Antibody variants against a Vibrio DUF4160 protein

The target is a DUF4160 domain-containing protein from Vibrio.

Target sequence: MITVHREYLLVHRGNRDHAHVKVNPVGHIDIELNSCEACYHSAFEDVHFEKTGQKTKLTGNHHSSSPWQVMLSDNDAKELNHLIKEANEEYEALMRDL

Starting antibody Fv, numbered sequentially along each chain: VH: EVQLVQSGAEVKKPGESLKISCKGSGYIFIVNYVGWVRQMPGKGLEWMGMIFPADSDTRYSPSFQGQVTISADKSITTAYLQWSSLKASDTAMYYCARVDFRIPRYAMDPWGQGTLVTVSS VL: DIVMTQTPLSSPVTLGQPASISCRSSQSLLFYTALEALSWLQQRPGQPPRLLIYKASNRASGVPDRFSGSGAGTDFTLKISRVEAEDVGVYYCMQILDAPYTFGGGTKVEIK

A model of the two together, with the target as the first chain:
């Protein structure tokens, strides 16, 4: 099982920030912003996906008092959700094979 | 247990202000939208809007924009629906519900018990 | 706005017989590749709405297996395999794909 890495353009007004996203097949994502080694960490099932026009707002809770949110294009959010789904399916297949 | 508990029934006159509440418990309040839904007597359900408590990002249905104010106090895990000047046509049952955008669920659940607002002249 | 059209408006049913409720959306409710942002709610007389089915076909916790949801895209169906007295009420479909979120007009299920 291999952690998948992606670079996504953050959809911000007048800003060209990027996020490095790691999809860990054991059930977690990590989101690193602008030279941050690990800024946000959430289990797959704890990530919220709100569709807003051509954008998707992702939110989660790193700590109970410190929520995170990032805005991705719909195409990037679609890819990320697909990678999460594939990671879950890979994990489930591995658990059945023991 | 995940719960939404609403404030009690209100009887008001036209022109009066009103603020009703919806207190959430048993889940992480600040990262879940709280939605408000109106049900006029004998009618169906209408989505009024919702709020993201962490930053107070608020979305309104066009039908309710400028008619009500949705707010939240995250320190007491409570969302509010507010009128500055009630009309008789505001007589209805008002529900709050958690809007859950996590992929395993993706639904409005749970719902509060409702707050009946009666506005009579 | 996504318009949700529900049929029938009223479904009188003999106790123990099946009921079927249709919901049609004006736009596809498919979010990404496999998520239908369509729910079914039950509202018993005098009670708040209760989630029955989420993501078109998944039963919520505590919902009996006589309730089933099916469909995709723009056409969805709620079925009750054997209607019981406690199933009397109004049923709504709803979408949370794109704001403003919208409901069907409701279907009243009653025992005849």
């Amino acid at each position: 099982m291999i952690t998948v890495h992606r670079e996504y353009l953050l959809v911000h007004r007048g800003n060209r920030d990027h996020a490095h996203v790691k999809v860990n097949p054991v059930g977690h994502i990590d989101i690193e912003l602008n030279s941050c080694e690990a800024c946000y960490h959430s289990a797959f099932e704890d990530v919220h996906f709100e569709k807003t026009g051509q954008k998707t707002k992702l939110t989660g809770n790193h700590h109970s008092s410190s929520p995170w949110q990032v805005m991705l294009s719909d195409n990037d959010a679609k890819e990320l959700n697909h990678l999460i789904k594939e990671a879950n399916e890979e994990y489930e297949a591995l658990m059945r094979d023991l | 247990e995940v719960q939404l508990v609403q404030s009690g029934a209100e009887v008001k006159k036209p022109g009066e202000s009103l603020k009703i509440s919806c207190k959430g418990s048993g889940y992480i309040f600040i990262v879940n939208y709280v939605g408000w839904v109106r049900q006029m007597p004998g009618k169906g359900l209408e989505w009024m809007g919702m709020i993201f408590p962490a930053d107070s990002d608020t979305r309104y249905s066009p039908s309710f924009q400028g008619q009500v104010t949705i707010s939240a106090d995250k320190s007491i895990t409570t969302a509010y629906l507010q009128w500055s000047s009630l009309k008789a046509s505001d007589t209805a049952m008002y529900y709050c519900a958690r809007v859950d955008f996590r992929i395993p669920r993706y639904a409005m659940d749970p719902w509060g018990q409702g707050t009946l607002v009666t506005v009579s002249s | 706005d996504i318009v949700m059209t529900q049929t029938p408006l009223s479904s009188p049913v003999t106790l123990g017989q099946p009921a079927s409720i249709s919901c049609r959306s004006s736009q596809s409710l498919l979010f990404y590749t496999a998520l239908e942002a369509l729910s079914w709610l039950q509202q018993r007389p005098g009670q708040p709405p209760r989630l029955l089915i989420y993501k078109a076909s998944n039963r919520a916790s505590g919902v009996p297996d006589r309730f089933s949801g099916s469909g995709a895209g723009t056409d969805f169906t709620l079925k009750i395999s054997r209607v019981e007295a406690e199933d009397v009420g109004v049923y709504y479909c709803m979408q949370i794909l794109d704001a403003p979120y919208t409901f069907g007009g409701g279907t009243k299920v009653e025992i005849k």

All structures and binding changes described here are computed predictions, and none has been checked by experiment.

Trial 1 combines heavy-chain F101G with light-chain Y32L and A34D. Heavy-chain Phe101 rests against target Phe49 and Glu50, with a backbone hydrogen bond to Phe49. Light-chain Tyr32 contacts target Phe49, Ala77, Lys78 and Asn81 and hydrogen-bonds to Thr56, while light-chain Ala34 grazes target Lys85. The swaps are predicted to weaken binding greatly, so the start remains the running best. No reliable pose emerges; the loss of aromatic packing may be responsible.

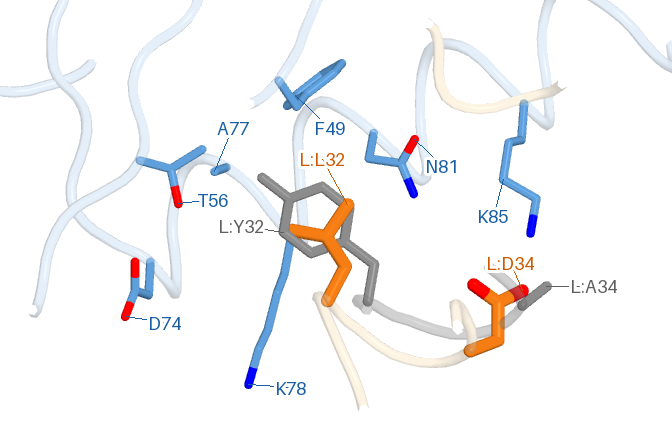
Light-chain Y32L and A34D, with old side chains gray and new ones orange, near target Phe49, Lys78 and Lys85 in blue. The close-ups each come from a single predicted structure, whose polar contacts are dashed; the text counts only contacts that most of the models share.

Trial 2 makes the heavy-chain swaps D57Y and F101K. Asp57 forms a salt bridge with target Lys57, and Phe101 lies against target Phe49. The predicted effect is strongly negative. The complex cannot be placed with confidence, but both a broken charge pair and a lysine facing an aromatic surface could be costly.

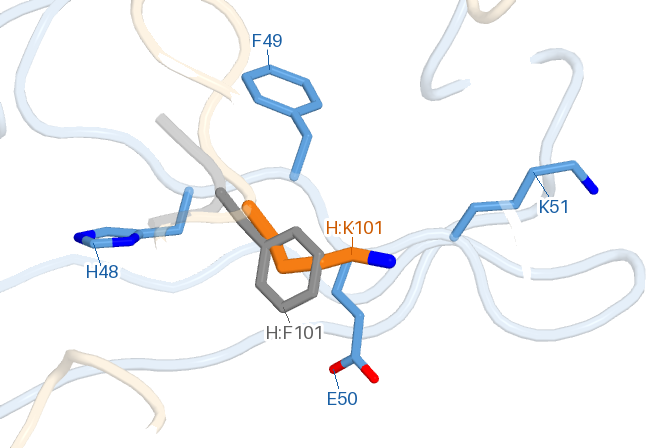
Heavy-chain F101K, overlaid on the earlier pose, near target Phe49 and Glu50.

Trial 3 tries heavy-chain N32D and Y33T. Asn32 only brushes target His48, whereas Tyr33 hydrogen-bonds to target Glu50 and Lys57. This variant is a much poorer predicted binder. Its geometry is uncertain, though threonine is probably too short to replace the tyrosine's bonds.

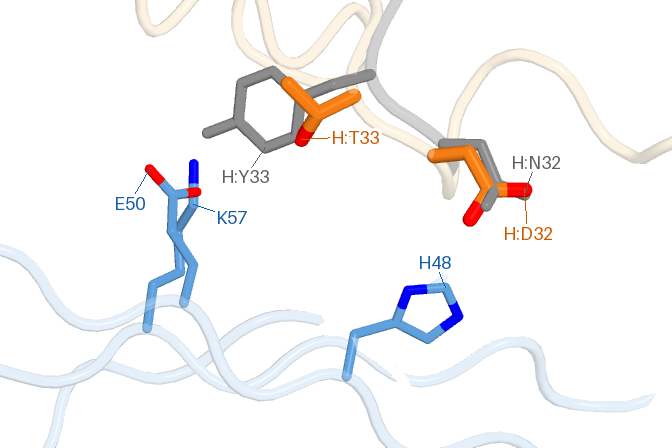
Heavy-chain Y33T and N32D with target His48, Glu50 and Lys57.

Trial 4 makes one swap, light-chain F31D, where the ring leans on target Lys51. It is predicted to be highly deleterious, leaving no dependable pose. Aspartate might seem a natural partner for lysine, but much of a lysine side chain is hydrocarbon, which a ring probably covers better.

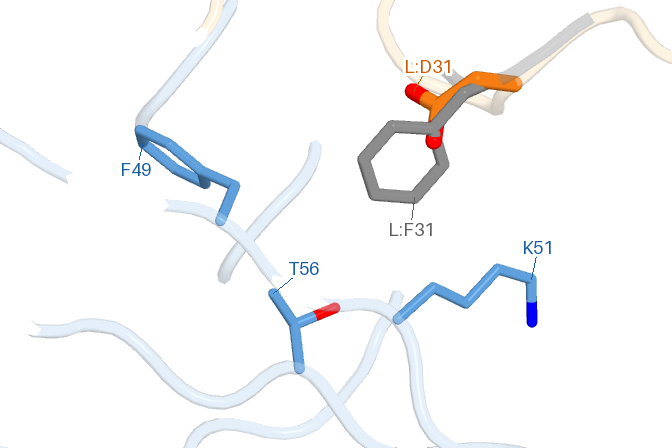
Light-chain F31D, overlaid on the earlier pose, near target Phe49, Lys51 and Thr56.

Trial 5 introduces heavy-chain P104F in CDR-H3, where the proline touches target Glu45. The swap is predicted to strengthen binding and joins the running best. Phe104 keeps that contact and reaches target Phe44 and Asn88. Neighbouring heavy-chain Ile103 gains a backbone hydrogen bond to target Val47 and packing against Asn81 and Ile84, although contacts elsewhere with target Asp46 and Lys51 are lost. The larger side chain likely fills space between helical parts of the target.

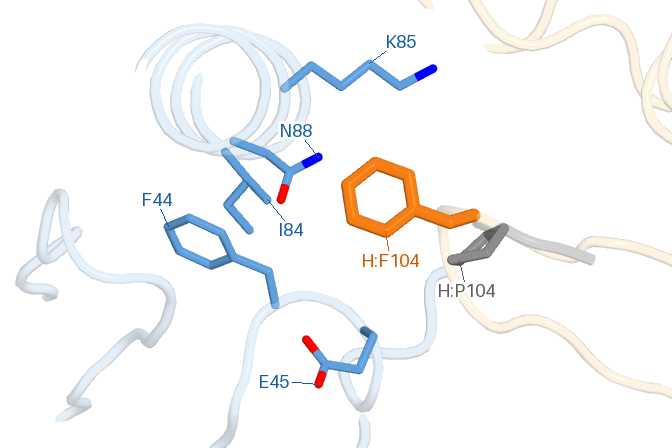
Heavy-chain P104F with target Phe44, Glu45 and Asn88.

Trial 6 combines heavy-chain D100Y and F101M with light-chain L97E. Phe101 lies along target His48, Phe49 and Glu50, while Asp100 and Leu97 just reach target His48 and Lys51, respectively. Binding is predicted to weaken sharply. Without a trustworthy pose the cause is unclear, though flexible methionine may be a poor substitute for a flat ring.

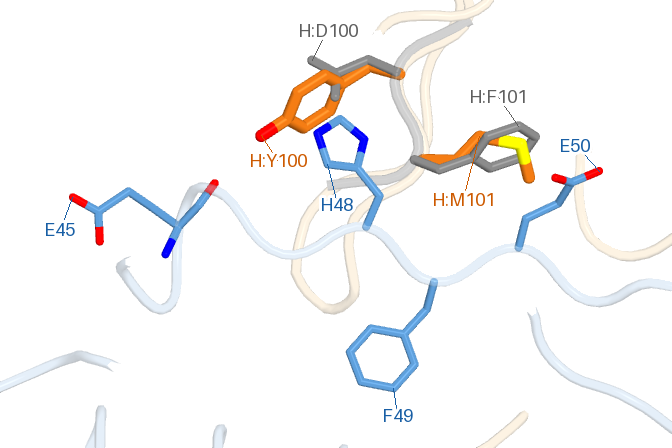
Heavy-chain F101M and D100Y, overlaid on the earlier pose, near target His48, Phe49 and Glu50.

Trial 7 makes heavy-chain F52E and D55E in CDR-H2. Phe52 covers target Thr59, and Asp55 hydrogen-bonds to target Gln69. The predicted effect is negative. Glu52 only skims target Lys57, and Glu55 finds no lasting partner. New heavy-chain contacts with target His62 and His63 apparently do not repay the lost packing and hydrogen bond.

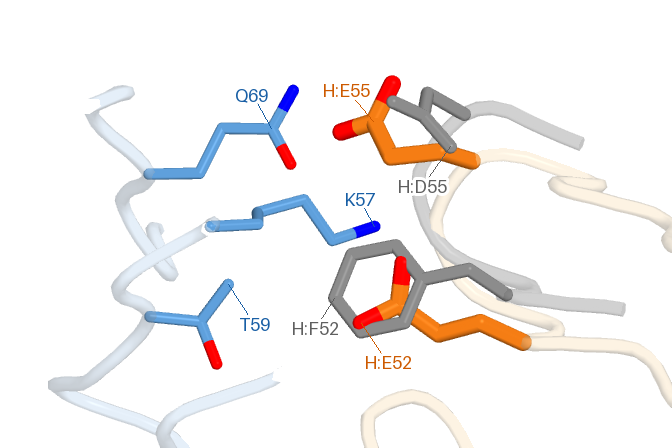
Heavy-chain F52E and D55E with target Lys57, Thr59 and Gln69.

Trial 8 changes the light chain with F31D, L97Y and Y101N. Phe31 sits against target Phe49 and Lys51, while Leu97 and Tyr101 lightly touch target Lys51 and Glu50, respectively. The result is a far poorer predicted binder with no well-defined pose. F31D could account for this, given its effect alone in trial 4.

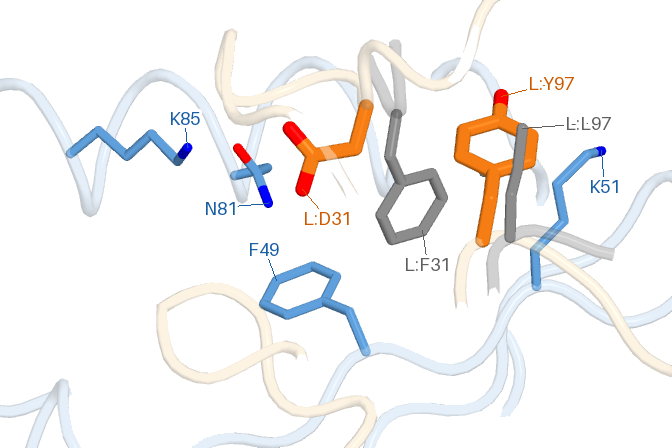
Light-chain F31D and L97Y, overlaid on the earlier pose, near target Phe49 and Lys51.

Trial 9 joins heavy-chain F101G and F104K to light-chain Y32L. Phe101 contacts the target strand around Phe49; Phe104 meets target Phe44, Glu45 and Asn88; and Tyr32 links target Thr56 to the helix around Lys78. Together the swaps are predicted to be severely deleterious. The new contacts cannot be resolved, but removing these rings plausibly strips away much of the packing.

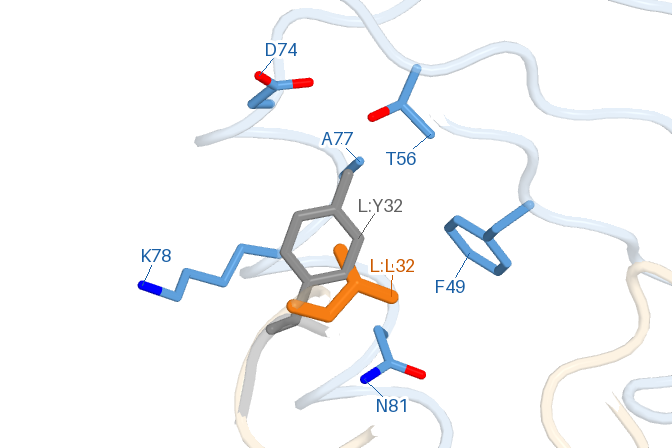
Light-chain Y32L with target Thr56, Ala77, Lys78 and Asn81.

Trial 10 pairs heavy-chain R59H with light-chain Y32R. Arg59 forms a salt bridge with target Glu50, close to the like charge of target Lys57. Tyr32 contacts target Thr56, Ala77, Lys78 and Asn81. The pair is predicted to weaken binding greatly, and no credible pose results. Histidine may forfeit the salt bridge, and the new arginine may be repelled by target Lys78.

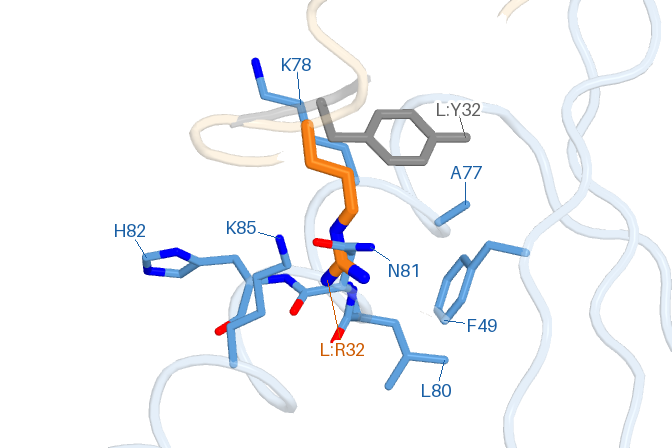
Light-chain Y32R, overlaid on the earlier pose, near target Lys78, Asn81 and Lys85.

Trial 11 tries heavy-chain I103L with light-chain A37L and D98E. Ile103 nestles against target Phe49, Asn81 and Ile84 and bonds to the backbone of Val47; neither light-chain residue has a stable target contact. The predicted effect is strongly negative. Leu103 keeps the backbone bond but now packs against target Ile84 and Lys85. Side-chain branching may matter here, although indirect effects of the light-chain swaps cannot be excluded.

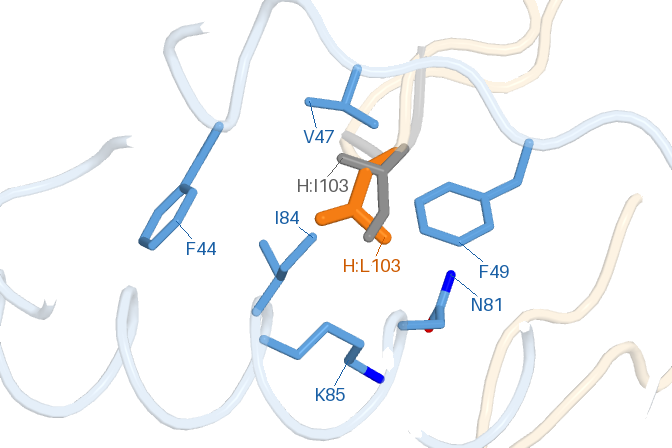
Heavy-chain I103L with target Val47, Phe49, Asn81, Ile84 and Lys85.

Trial 12 combines heavy-chain I28E with light-chain Y32L. Ile28 scarcely reaches target Asn61, while Tyr32 hydrogen-bonds to target Thr56 and lies against Ala77, Lys78 and Asn81. The combination is predicted to be beneficial and becomes the running best. Glu28 hydrogen-bonds to target Asn61 and Ser64. Leu32 keeps the helix contacts and touches target Phe49, but the bond to Thr56 disappears, as does the bond from heavy-chain Ile103 to target Val47. The new polar contacts may outweigh these losses.

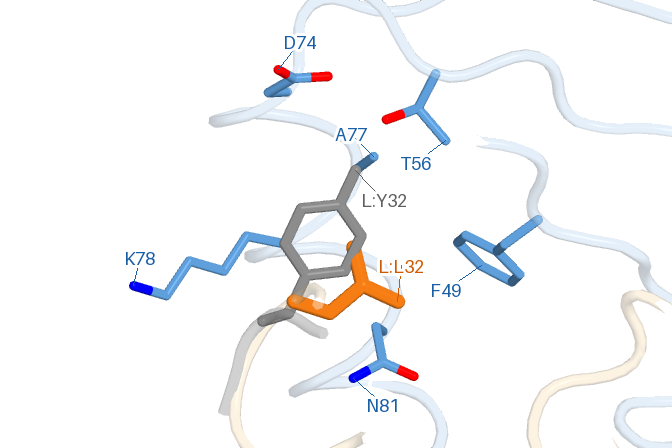
Light-chain Y32L with target Phe49, Thr56, Ala77, Lys78 and Asn81.

Trial 13 makes heavy-chain E28D and N32F with light-chain L32Y. Glu28 bonds to target Asn61 and Ser64, Asn32 grazes target His48, and Leu32 rests between target Phe49 and the helix around Lys78. This is a better predicted binder, and all three swaps enter the running best. Asp28 hydrogen-bonds to target His62 instead, heavy-chain Phe32 packs against target His48, and light-chain Tyr32 recovers the bond to target Thr56. Added ring packing and the restored bond probably help, but their shares cannot be separated.

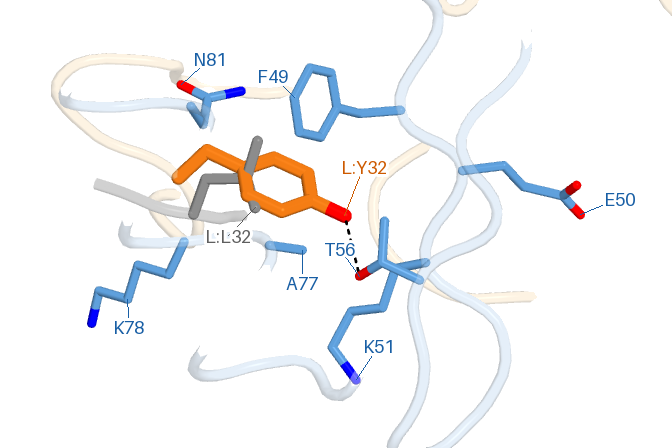
Light-chain L32Y with target Phe49, Thr56, Ala77, Lys78 and Asn81.

Trial 14 pairs heavy-chain F101Y with light-chain D98E. Phe101 contacts target Phe49 and Glu50, and Asp98 brushes target Lys51 and Gly53. The swaps are predicted to weaken binding. Tyr101 retains the old contacts and adds target His48, while Glu98 stays peripheral. However, heavy-chain Ile103 loses its hold on target Val47, Asn81 and Lys85. The extra hydroxyl may shift the loop, though D98E could also contribute.

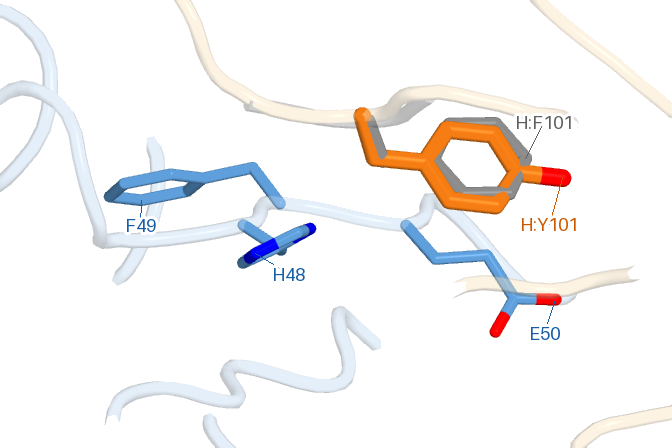
Heavy-chain F101Y with target His48, Phe49 and Glu50.

Trial 15 combines heavy-chain F32Y and F104G with light-chain T33D. Phe32 touches target His48, and Phe104 meets target Phe44, Glu45 and Asn88. Thr33 contacts target His82 and makes a backbone hydrogen bond to Lys85. The set is predicted to be deleterious. Heavy-chain Tyr32 still meets target His48, and light-chain Asp33 gains a salt bridge with target Lys78, but Gly104 makes no lasting contact and heavy-chain Ile103 loses contacts too. Removing the ring likely costs more than the charge pair returns.

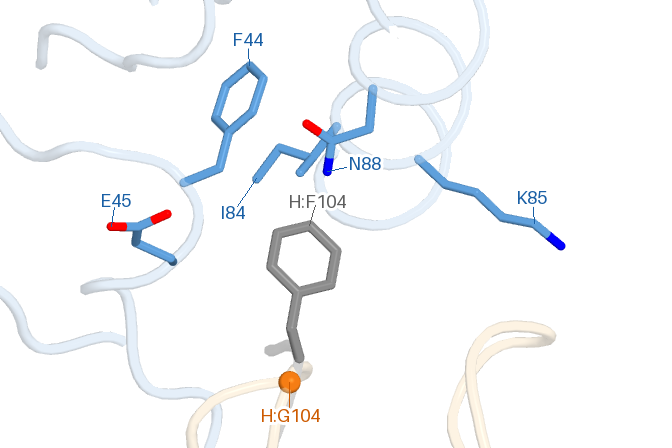
Heavy-chain F104G with target Phe44, Glu45 and Asn88.

The overall best is the trial 13 design, a far better predicted binder than the start, with a confidently modelled interface. It carries heavy-chain I28D, N32F and P104F alongside the starting light chain.

Final sequence: VH: EVQLVQSGAEVKKPGESLKISCKGSGYDFIVFYVGWVRQMPGKGLEWMGMIFPADSDTRYSPSFQGQVTISADKSITTAYLQWSSLKASDTAMYYCARVDFRIFRYAMDPWGQGTLVTVSS VL: DIVMTQTPLSSPVTLGQPASISCRSSQSLLFYTALEALSWLQQRPGQPPRLLIYKASNRASGVPDRFSGSGAGTDFTLKISRVEAEDVGVYYCMQILDAPYTFGGGTKVEIK

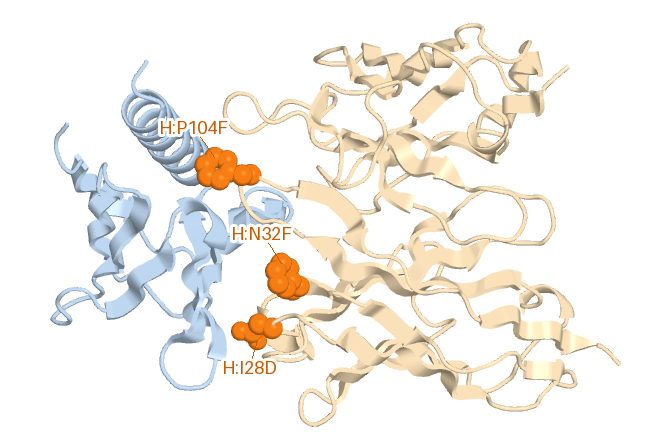
The whole final complex, with the target pale blue, the binder pale orange and side chains that differ from the start as orange spheres.

The predictions favor a binder that grips the target strand around Phe49 and the adjoining helices with hydrophobic side chains. On the heavy chain, that means Phe101 and Ile103, which also supply backbone hydrogen bonds, and a ring at 104, the only gain isolated by a single swap. On the light chain, they favor phenylalanine at 31 against target Lys51 and a bulky, uncharged residue at 32, where leucine can be accommodated and tyrosine also bonds to target Thr56.

Around this core, the favored heavy chain has rings at 32 and 52, an acidic hydrogen-bonding residue at 28, Asp55 facing target Gln69, and Tyr33, Asp57 and Arg59 engaging target Glu50 and Lys57. These preferences are less certain because they come from combined swaps. The predictions argue against replacing interface rings with glycine or charged residues and against disturbing the salt bridges. They also suggest caution with even conservative swaps at heavy-chain 101 and 103.